Designing an antibody against a nitrite reductase small subunit

The target is the assimilatory nitrite reductase [NAD(P)H] small subunit from Planctomycetota.

Target sequence: MSEFETVGKVSDFEENVGQAHPVNGRMVAVFMRNGEFSAIDDLCPHMGASLAEGHVEEDTVTCPWHAWRFCIKDGTWEDNPRVKVDSFEVRVVGEDVQVRVND

Starting antibody Fv, numbered sequentially along each chain: VH: QVQLQESGPGLVKPSETLSLTCTVSGYSISRSGIWGWIRQPPGKGLEWIGSILHNGVAFYNPSLKTRVTISVDTSKNQFSLKLSSVTAADTAVYYCARWSRELTKKRGGRGPRRVIWGQGTMVTVSS VL: QSALTQPPSASGSPGQSVTISCTGTSSDTRYMDYVSWYQQHPGKAPKLMIYEASKRPSGVPDRFSGSKSGNTASLTVSGLQAEDEADYYCSSPDGDGSTVFGGGTKLTVL

The two are predicted to dock like this:
């Protein structure tokens, strides 16, 4: 099991504003809502758009290219839950936001 | 370095199924990327066929959707194309490709887009 | 339902600049923000030259530049060199999650 990597401080994140971070060889979109952090693959499945740059509303992020909406917690596409991106474990230790991407 | 290599029969009879495999070396398909197929008829332009993620989720060109299947075998580090009921119009060079982003140390940013292509393989549909 | 229209050919003399256009059919011009340009020499796989309308991937010289205005994306090759003679394709996302390529432009260096 790979180690958690720090992607930033809690104070570096804004409500409903995603950030893309490299973690263990993958680009990860990290979101904060109501003090809770979520992490999904940043690579939109069919076109490679950055999900971290999408509009966040409630628990979904809208892909900037095609208006596809993904759940930020589990990576599922809202219109067809058989379509999903990977989701990743995220935690807060002290002021550090940490993400784990397994091999 | 990541490399993609197409393989499969170069000659397919009309009405049969065209079947190609892309073998990926230097990177695990199960990690990251959008894995796709593009074709180019002789003397003509590029046509996107479809793409697949390592988890089996696939997207297809609407004009080909009823005849095309793309699949992935992560244990062999390969992904494949099947195109059924071929005609002479399916004669083309077939490319496999990977769309990804380079990792970046910039906070909150996205890395440069990267596309890696195979060398291409010619498939002729003829009696 | 998007289509991308390119001129079939373009030409210029060494050292000059050439611009190749790529015009979409969608009323939503935001798709053109995500145009990619590919260069293809005969017998070779295409190479990504521009992405997201104006950005260059690592290793692409800055004499290749891209821009977008409304529903038209443009690739400009400045300081034209003999090796720039190739086919150039634009591509963009479509509203259904697919990718569309333009018909291609053959660039000739005179």

All structures and effects described here are computed, not measured, and real binding may differ.

1. Problem: In CDR-H1, heavy R31 hydrogen-bonds to target N24, R26 and N102, rests against R26 and forms a salt bridge with D103. Heavy I34 packs against target L43, P45 and M47. State how heavy R31K/I34M is predicted to alter the interaction. Solution: It is greatly diminished, and the starting design remains the reference. No reliable bound structure emerges, so the contacts cannot show which mutation is responsible.

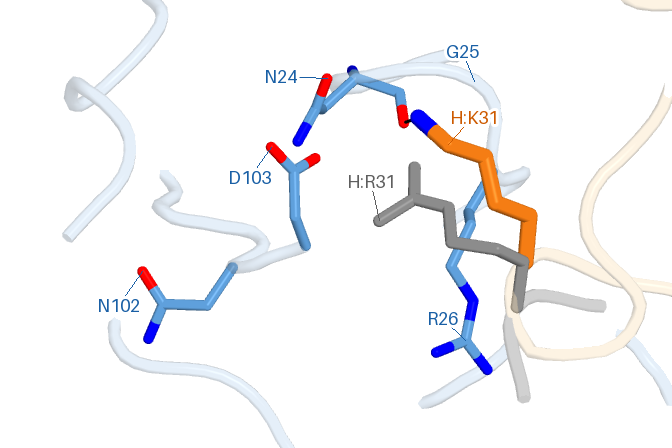
Heavy R31K beside target N24, R26, N102 and D103, with the old side chain gray, the new one orange and target residues blue. Dashes in these pictures mark polar contacts in a single prediction; the discussion ignores those that don't recur across predictions.

2. Problem: Light G97, in CDR-L3, only grazes target H46, H66 and W68. Does light G97N make a better predicted binder? Solution: No, it is about the same, and the reference stays. The asparagine hydrogen-bonds to target W68 and lies against it, while heavy R31 loses its packing with target R26. The gain and loss may offset each other.

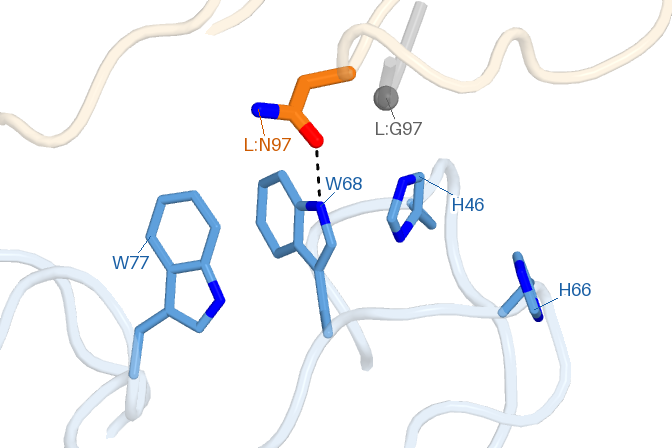
Light G97N with target H46, H66 and W68.

3. Problem: Heavy R101, in CDR-H3, hydrogen-bonds to the backbone of target G48, and light P93, in CDR-L3, rests on target W65. What is your best estimate of the effect of heavy R101E with light P93H on binding? Solution: Binding is roughly preserved, by this estimate, and neither mutation is kept. The histidine contacts target M47, W65 and H66. The glutamate packs against target M27 and D42, but gives up the G48 bond and brings two negative charges together. Broader packing may compensate for that repulsion, though other contacts shift too.

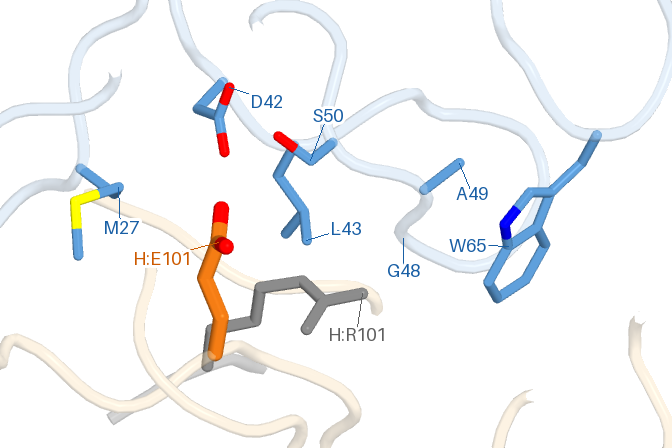
Heavy R101E with target M27, D42 and G48.

4. Problem: Heavy I34 covers target L43, P45 and M47, while heavy F59, in CDR-H2, meets target P45 and W68. State the expected effect of heavy I34Y/F59L. Solution: The interaction is greatly diminished, so the reference is unchanged. The complex cannot be modelled with confidence. Tyrosine may crowd the hydrophobic patch, or leucine may cover less of it than phenylalanine does.

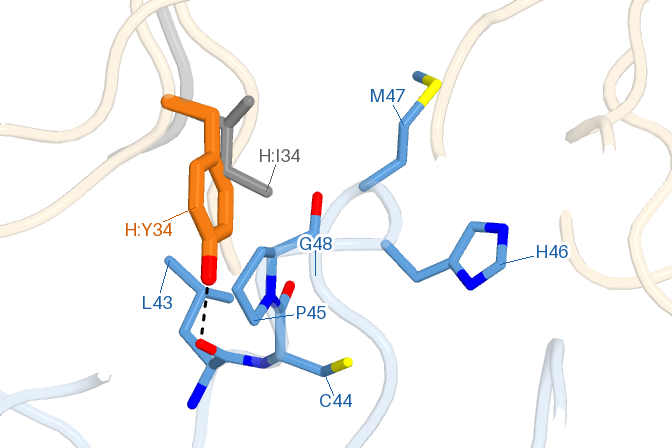
Heavy I34Y with target L43, P45 and M47.

5. Problem: Heavy L103, in CDR-H3, lies against target P22, G25, R26 and M27. Light D94, in CDR-L3, just brushes target H66. Does heavy L103N with light D94E improve predicted binding? Solution: No, it is far worse, and both are dropped. No dependable pose is found. A polar amide plausibly suits the proline and methionine surface poorly, but the light mutation could also contribute.

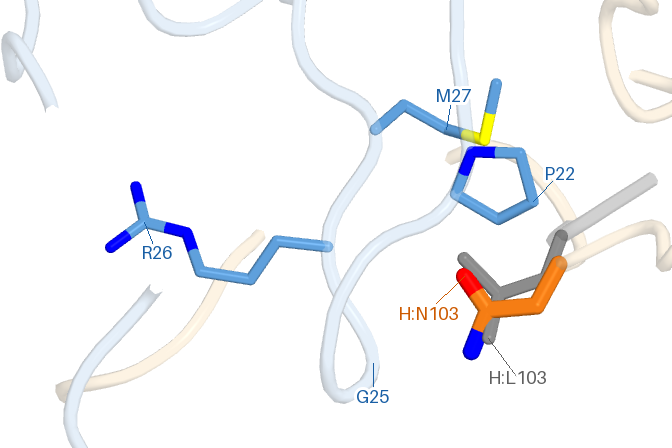
Heavy L103N with target P22, G25, R26 and M27.

6. Problem: Heavy V57, in CDR-H2, touches target V83. Heavy R113, in CDR-H3, hydrogen-bonds to the backbone of target M47 and leans on W65. Would you estimate that heavy V57I/R113L strengthens, weakens or preserves binding? Solution: It strengthens binding, by this estimate, and becomes the reference. The isoleucine reaches target K84 as well as V83, and the leucine settles against target G48. Light E52 gains a hydrogen bond to target W65, although it also comes near the like-charged target E53. Better nonpolar fit may explain the gain, but neither mutation is tested alone.

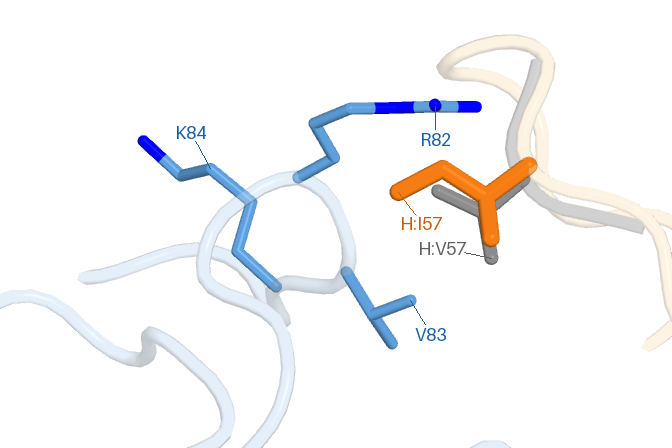
Heavy V57I with target R82, V83 and K84.

7. Problem: The backbone of light G97 now hydrogen-bonds to target H46. State how light G97D changes the modelled interaction. Solution: It is essentially unaltered, and glycine stays. The aspartate packs against target W68, but the H46 bond disappears, as does the bond from light E52 to target W65. As with asparagine, reaching W68 from here seems to bring no net benefit.

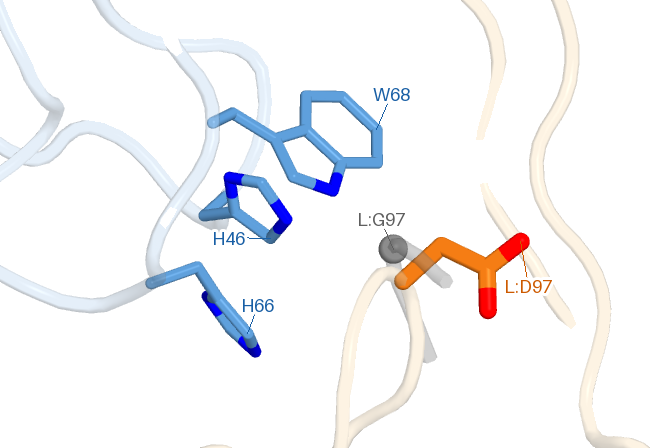
Light G97D with target H46, H66 and W68.

8. Problem: Heavy G33 scarcely reaches target L43, and its neighbor I34 sits on target L43, P45 and M47. Is heavy G33M/I34P expected to make a better binder? Solution: No, a much worse one, and the reference holds. The binder has no trustworthy placement on the target. Replacing a flexible glycine and putting a rigid proline beside it could distort CDR-H1, in addition to removing the isoleucine's packing.

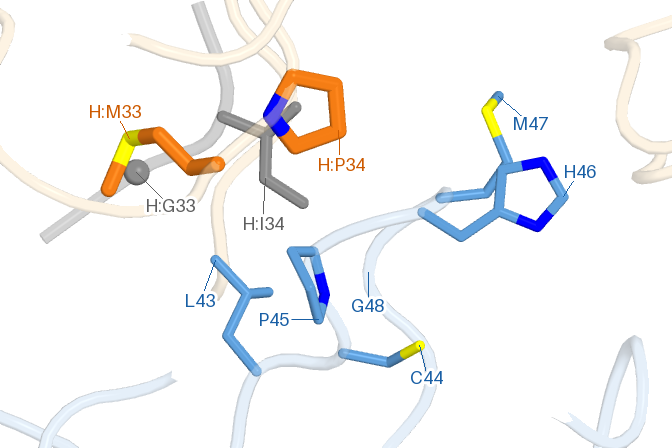
Heavy G33M/I34P with target L43, P45 and M47.

9. Problem: In CDR-H3, heavy L103 contacts target P22, G25, R26 and M27, while heavy P112 makes no lasting contact. What is your best estimate for heavy L103P/P112E? Solution: It strengthens binding, by this estimate, and both mutations enter the reference. The new proline keeps target P22, G25 and M27, and the glutamate has no steady partner. Heavy R101 gains packing with target L43 and S50, and heavy R110 with target A20, while the light chain loses contacts to target W65 and M47. Removing one proline and adding another may reshape the loop favorably, though their separate effects are unknown.

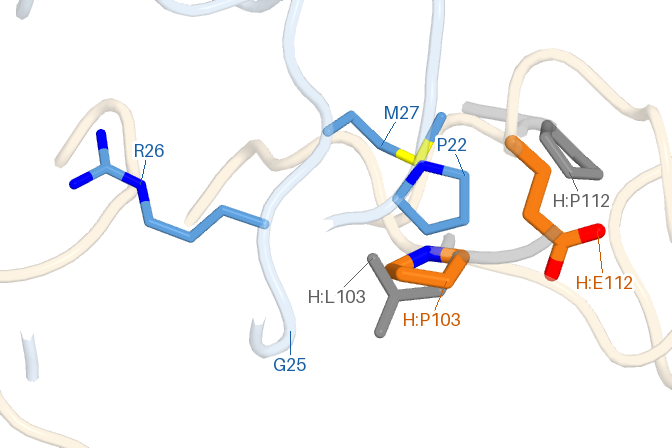
Heavy L103P/P112E with target P22, G25, R26 and M27.

10. Problem: Heavy G111, in CDR-H3, makes only glancing contact with target M27. State the predicted effect of heavy G111S. Solution: The interaction is greatly enhanced, and this becomes the reference. The serine hydrogen-bonds to target D42. Heavy G109 gains a backbone bond with target A20, heavy Y27 bonds to the backbone of target G25, and heavy R101 reaches target A49. Heavy R110 loses its packing with target A20, and light G97 its bond to target H46. A small hydroxyl is a natural partner for a carboxylate, and it probably anchors the loop.

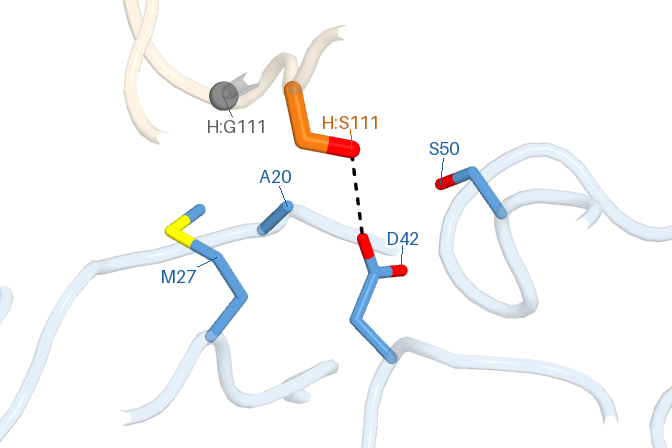
Heavy G111S with target A20, M27, D42 and S50.

11. Problem: Heavy I34 still packs against target L43, P45 and M47. Heavy R101 now spans target M27, L43, A49 and S50 and bonds to the G48 backbone. Does heavy I34L/R101V give a better predicted binder? Solution: No, a far worse one, and it is set aside. The leucine keeps target P45 and M47 but loses L43. The valine touches target M27, D42 and L43 but loses the G48 to S50 stretch. Either loss could matter, although R101 was replaced without net harm in trial 3, on an earlier reference.

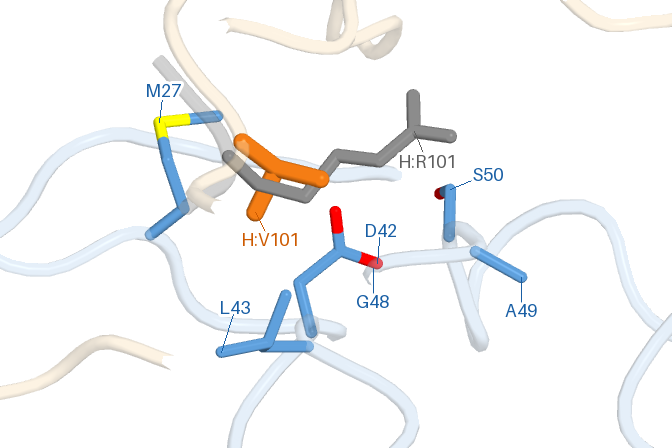
Heavy R101V with target M27, D42, L43 and G48 to S50.

12. Problem: Light Y31, in CDR-L1, skims target H66. Would you expect light Y31A to strengthen, weaken or preserve binding? Solution: It preserves binding, by this estimate, and is not adopted. Alanine makes no steady contact, which suggests that the ring contributes little.

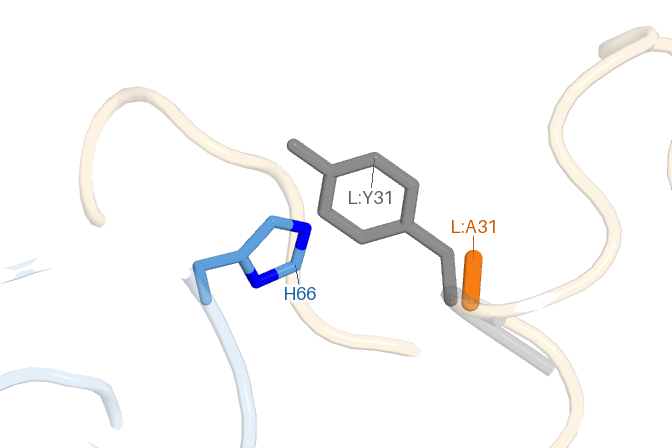
Light Y31A with target H66.

13. Problem: Heavy G109, in CDR-H3, shares a backbone hydrogen bond with target A20. State how heavy G109L affects the computed interaction. Solution: It is about the same, so the reference stands. Leucine keeps the bond and adds packing against target Q19. The useful contact here probably belongs to the backbone, which both residues supply.

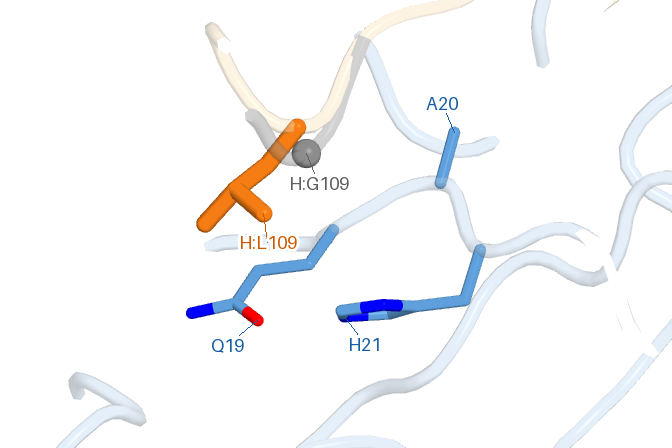
Heavy G109L with target Q19, A20 and H21.

14. Problem: Light D28 and R30, in CDR-L1, have no persistent contact with the target. Does light D28S/R30T improve the predicted binder? Solution: No, it is hardly different, and neither is kept. The new residues also stay clear of the target, which likely explains the result.

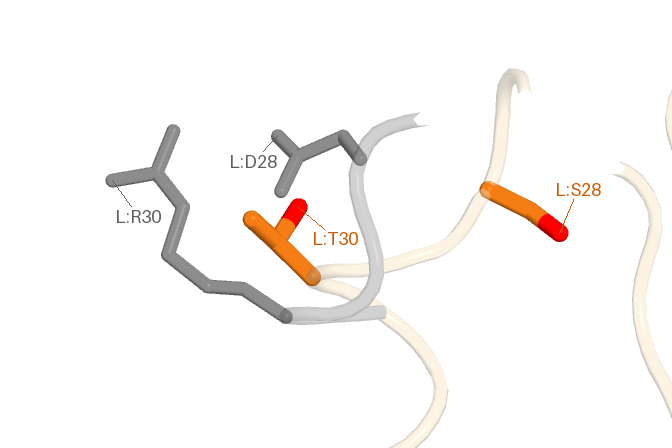
Light D28S/R30T, with the old binder laid onto the new pose and no target residue near enough to draw.

15. Problem: Heavy R31 hydrogen-bonds to the backbones of target N24 and N102, and both packs against R26 and bonds to it through its own backbone. What is your best estimate for heavy R31K alone? Solution: It preserves binding, by this estimate, and the reference is retained. Lysine loses the N102 bond but keeps the rest, so that bond appears dispensable. This points toward I34M as the cause of the drop in trial 1, although the reference has changed since then.

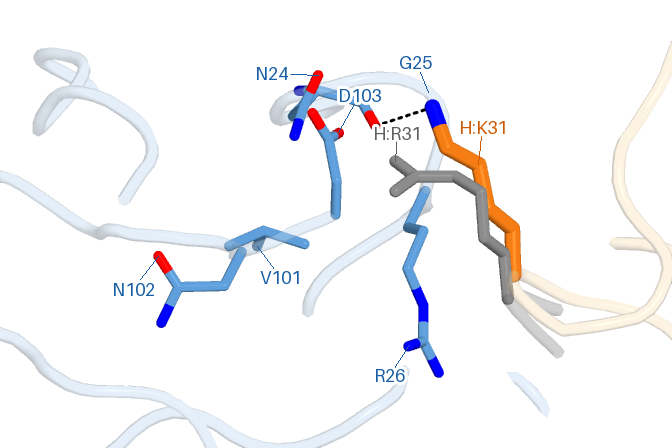
Heavy R31K with target N24, R26 and N102.

The best design comes from trial 10 and carries heavy V57I/L103P/G111S/P112E/R113L, with the light chain unchanged. Its interface is modelled confidently, and it is predicted to bind far better than the start.

Final sequence: VH: QVQLQESGPGLVKPSETLSLTCTVSGYSISRSGIWGWIRQPPGKGLEWIGSILHNGIAFYNPSLKTRVTISVDTSKNQFSLKLSSVTAADTAVYYCARWSREPTKKRGGRSELRVIWGQGTMVTVSS VL: QSALTQPPSASGSPGQSVTISCTGTSSDTRYMDYVSWYQQHPGKAPKLMIYEASKRPSGVPDRFSGSKSGNTASLTVSGLQAEDEADYYCSSPDGDGSTVFGGGTKLTVL

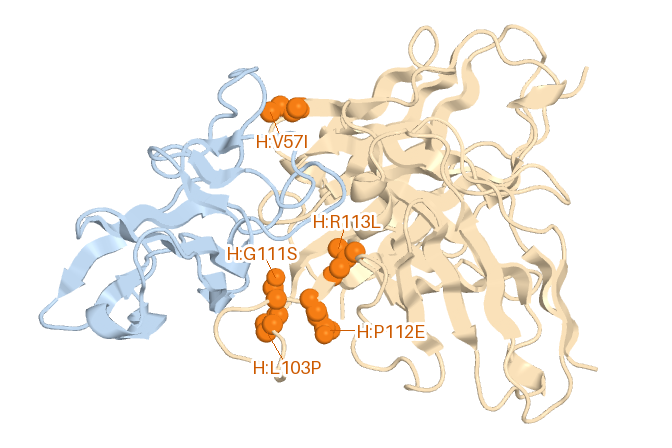
The final complex, with the target pale blue, the binder pale orange and the side chains that differ from the start as orange spheres.

The predictions favor hydrophobic cover for the target loop bearing L43, P45 and M47, supplied by heavy I34, L53, F59 and W99. Beside it, they favor a small hydrogen-bond donor at heavy 111 for target D42, the clearest single gain. The best design also places nonpolar residues at heavy 57 against target V83, at heavy 103 against target P22 and M27, and at heavy 113 against target G48, though each arrives as part of a pair.

Around this core, heavy R101 lies along target G48 to S50, the backbone at heavy 109 pairs with target A20, and either arginine or lysine serves at heavy 31. Heavy R110 and light K55 form salt bridges with target E53, while light Y34, E52 and P93 pack around target W65.

The main thing to avoid is replacing heavy I34: every design that does so is predicted to be far worse, though always with a second mutation. Heavy L103N with light D94E is similarly disfavored. The changes tried at light 28, 30, 31 and 97 and at heavy 109 offer no predicted gain.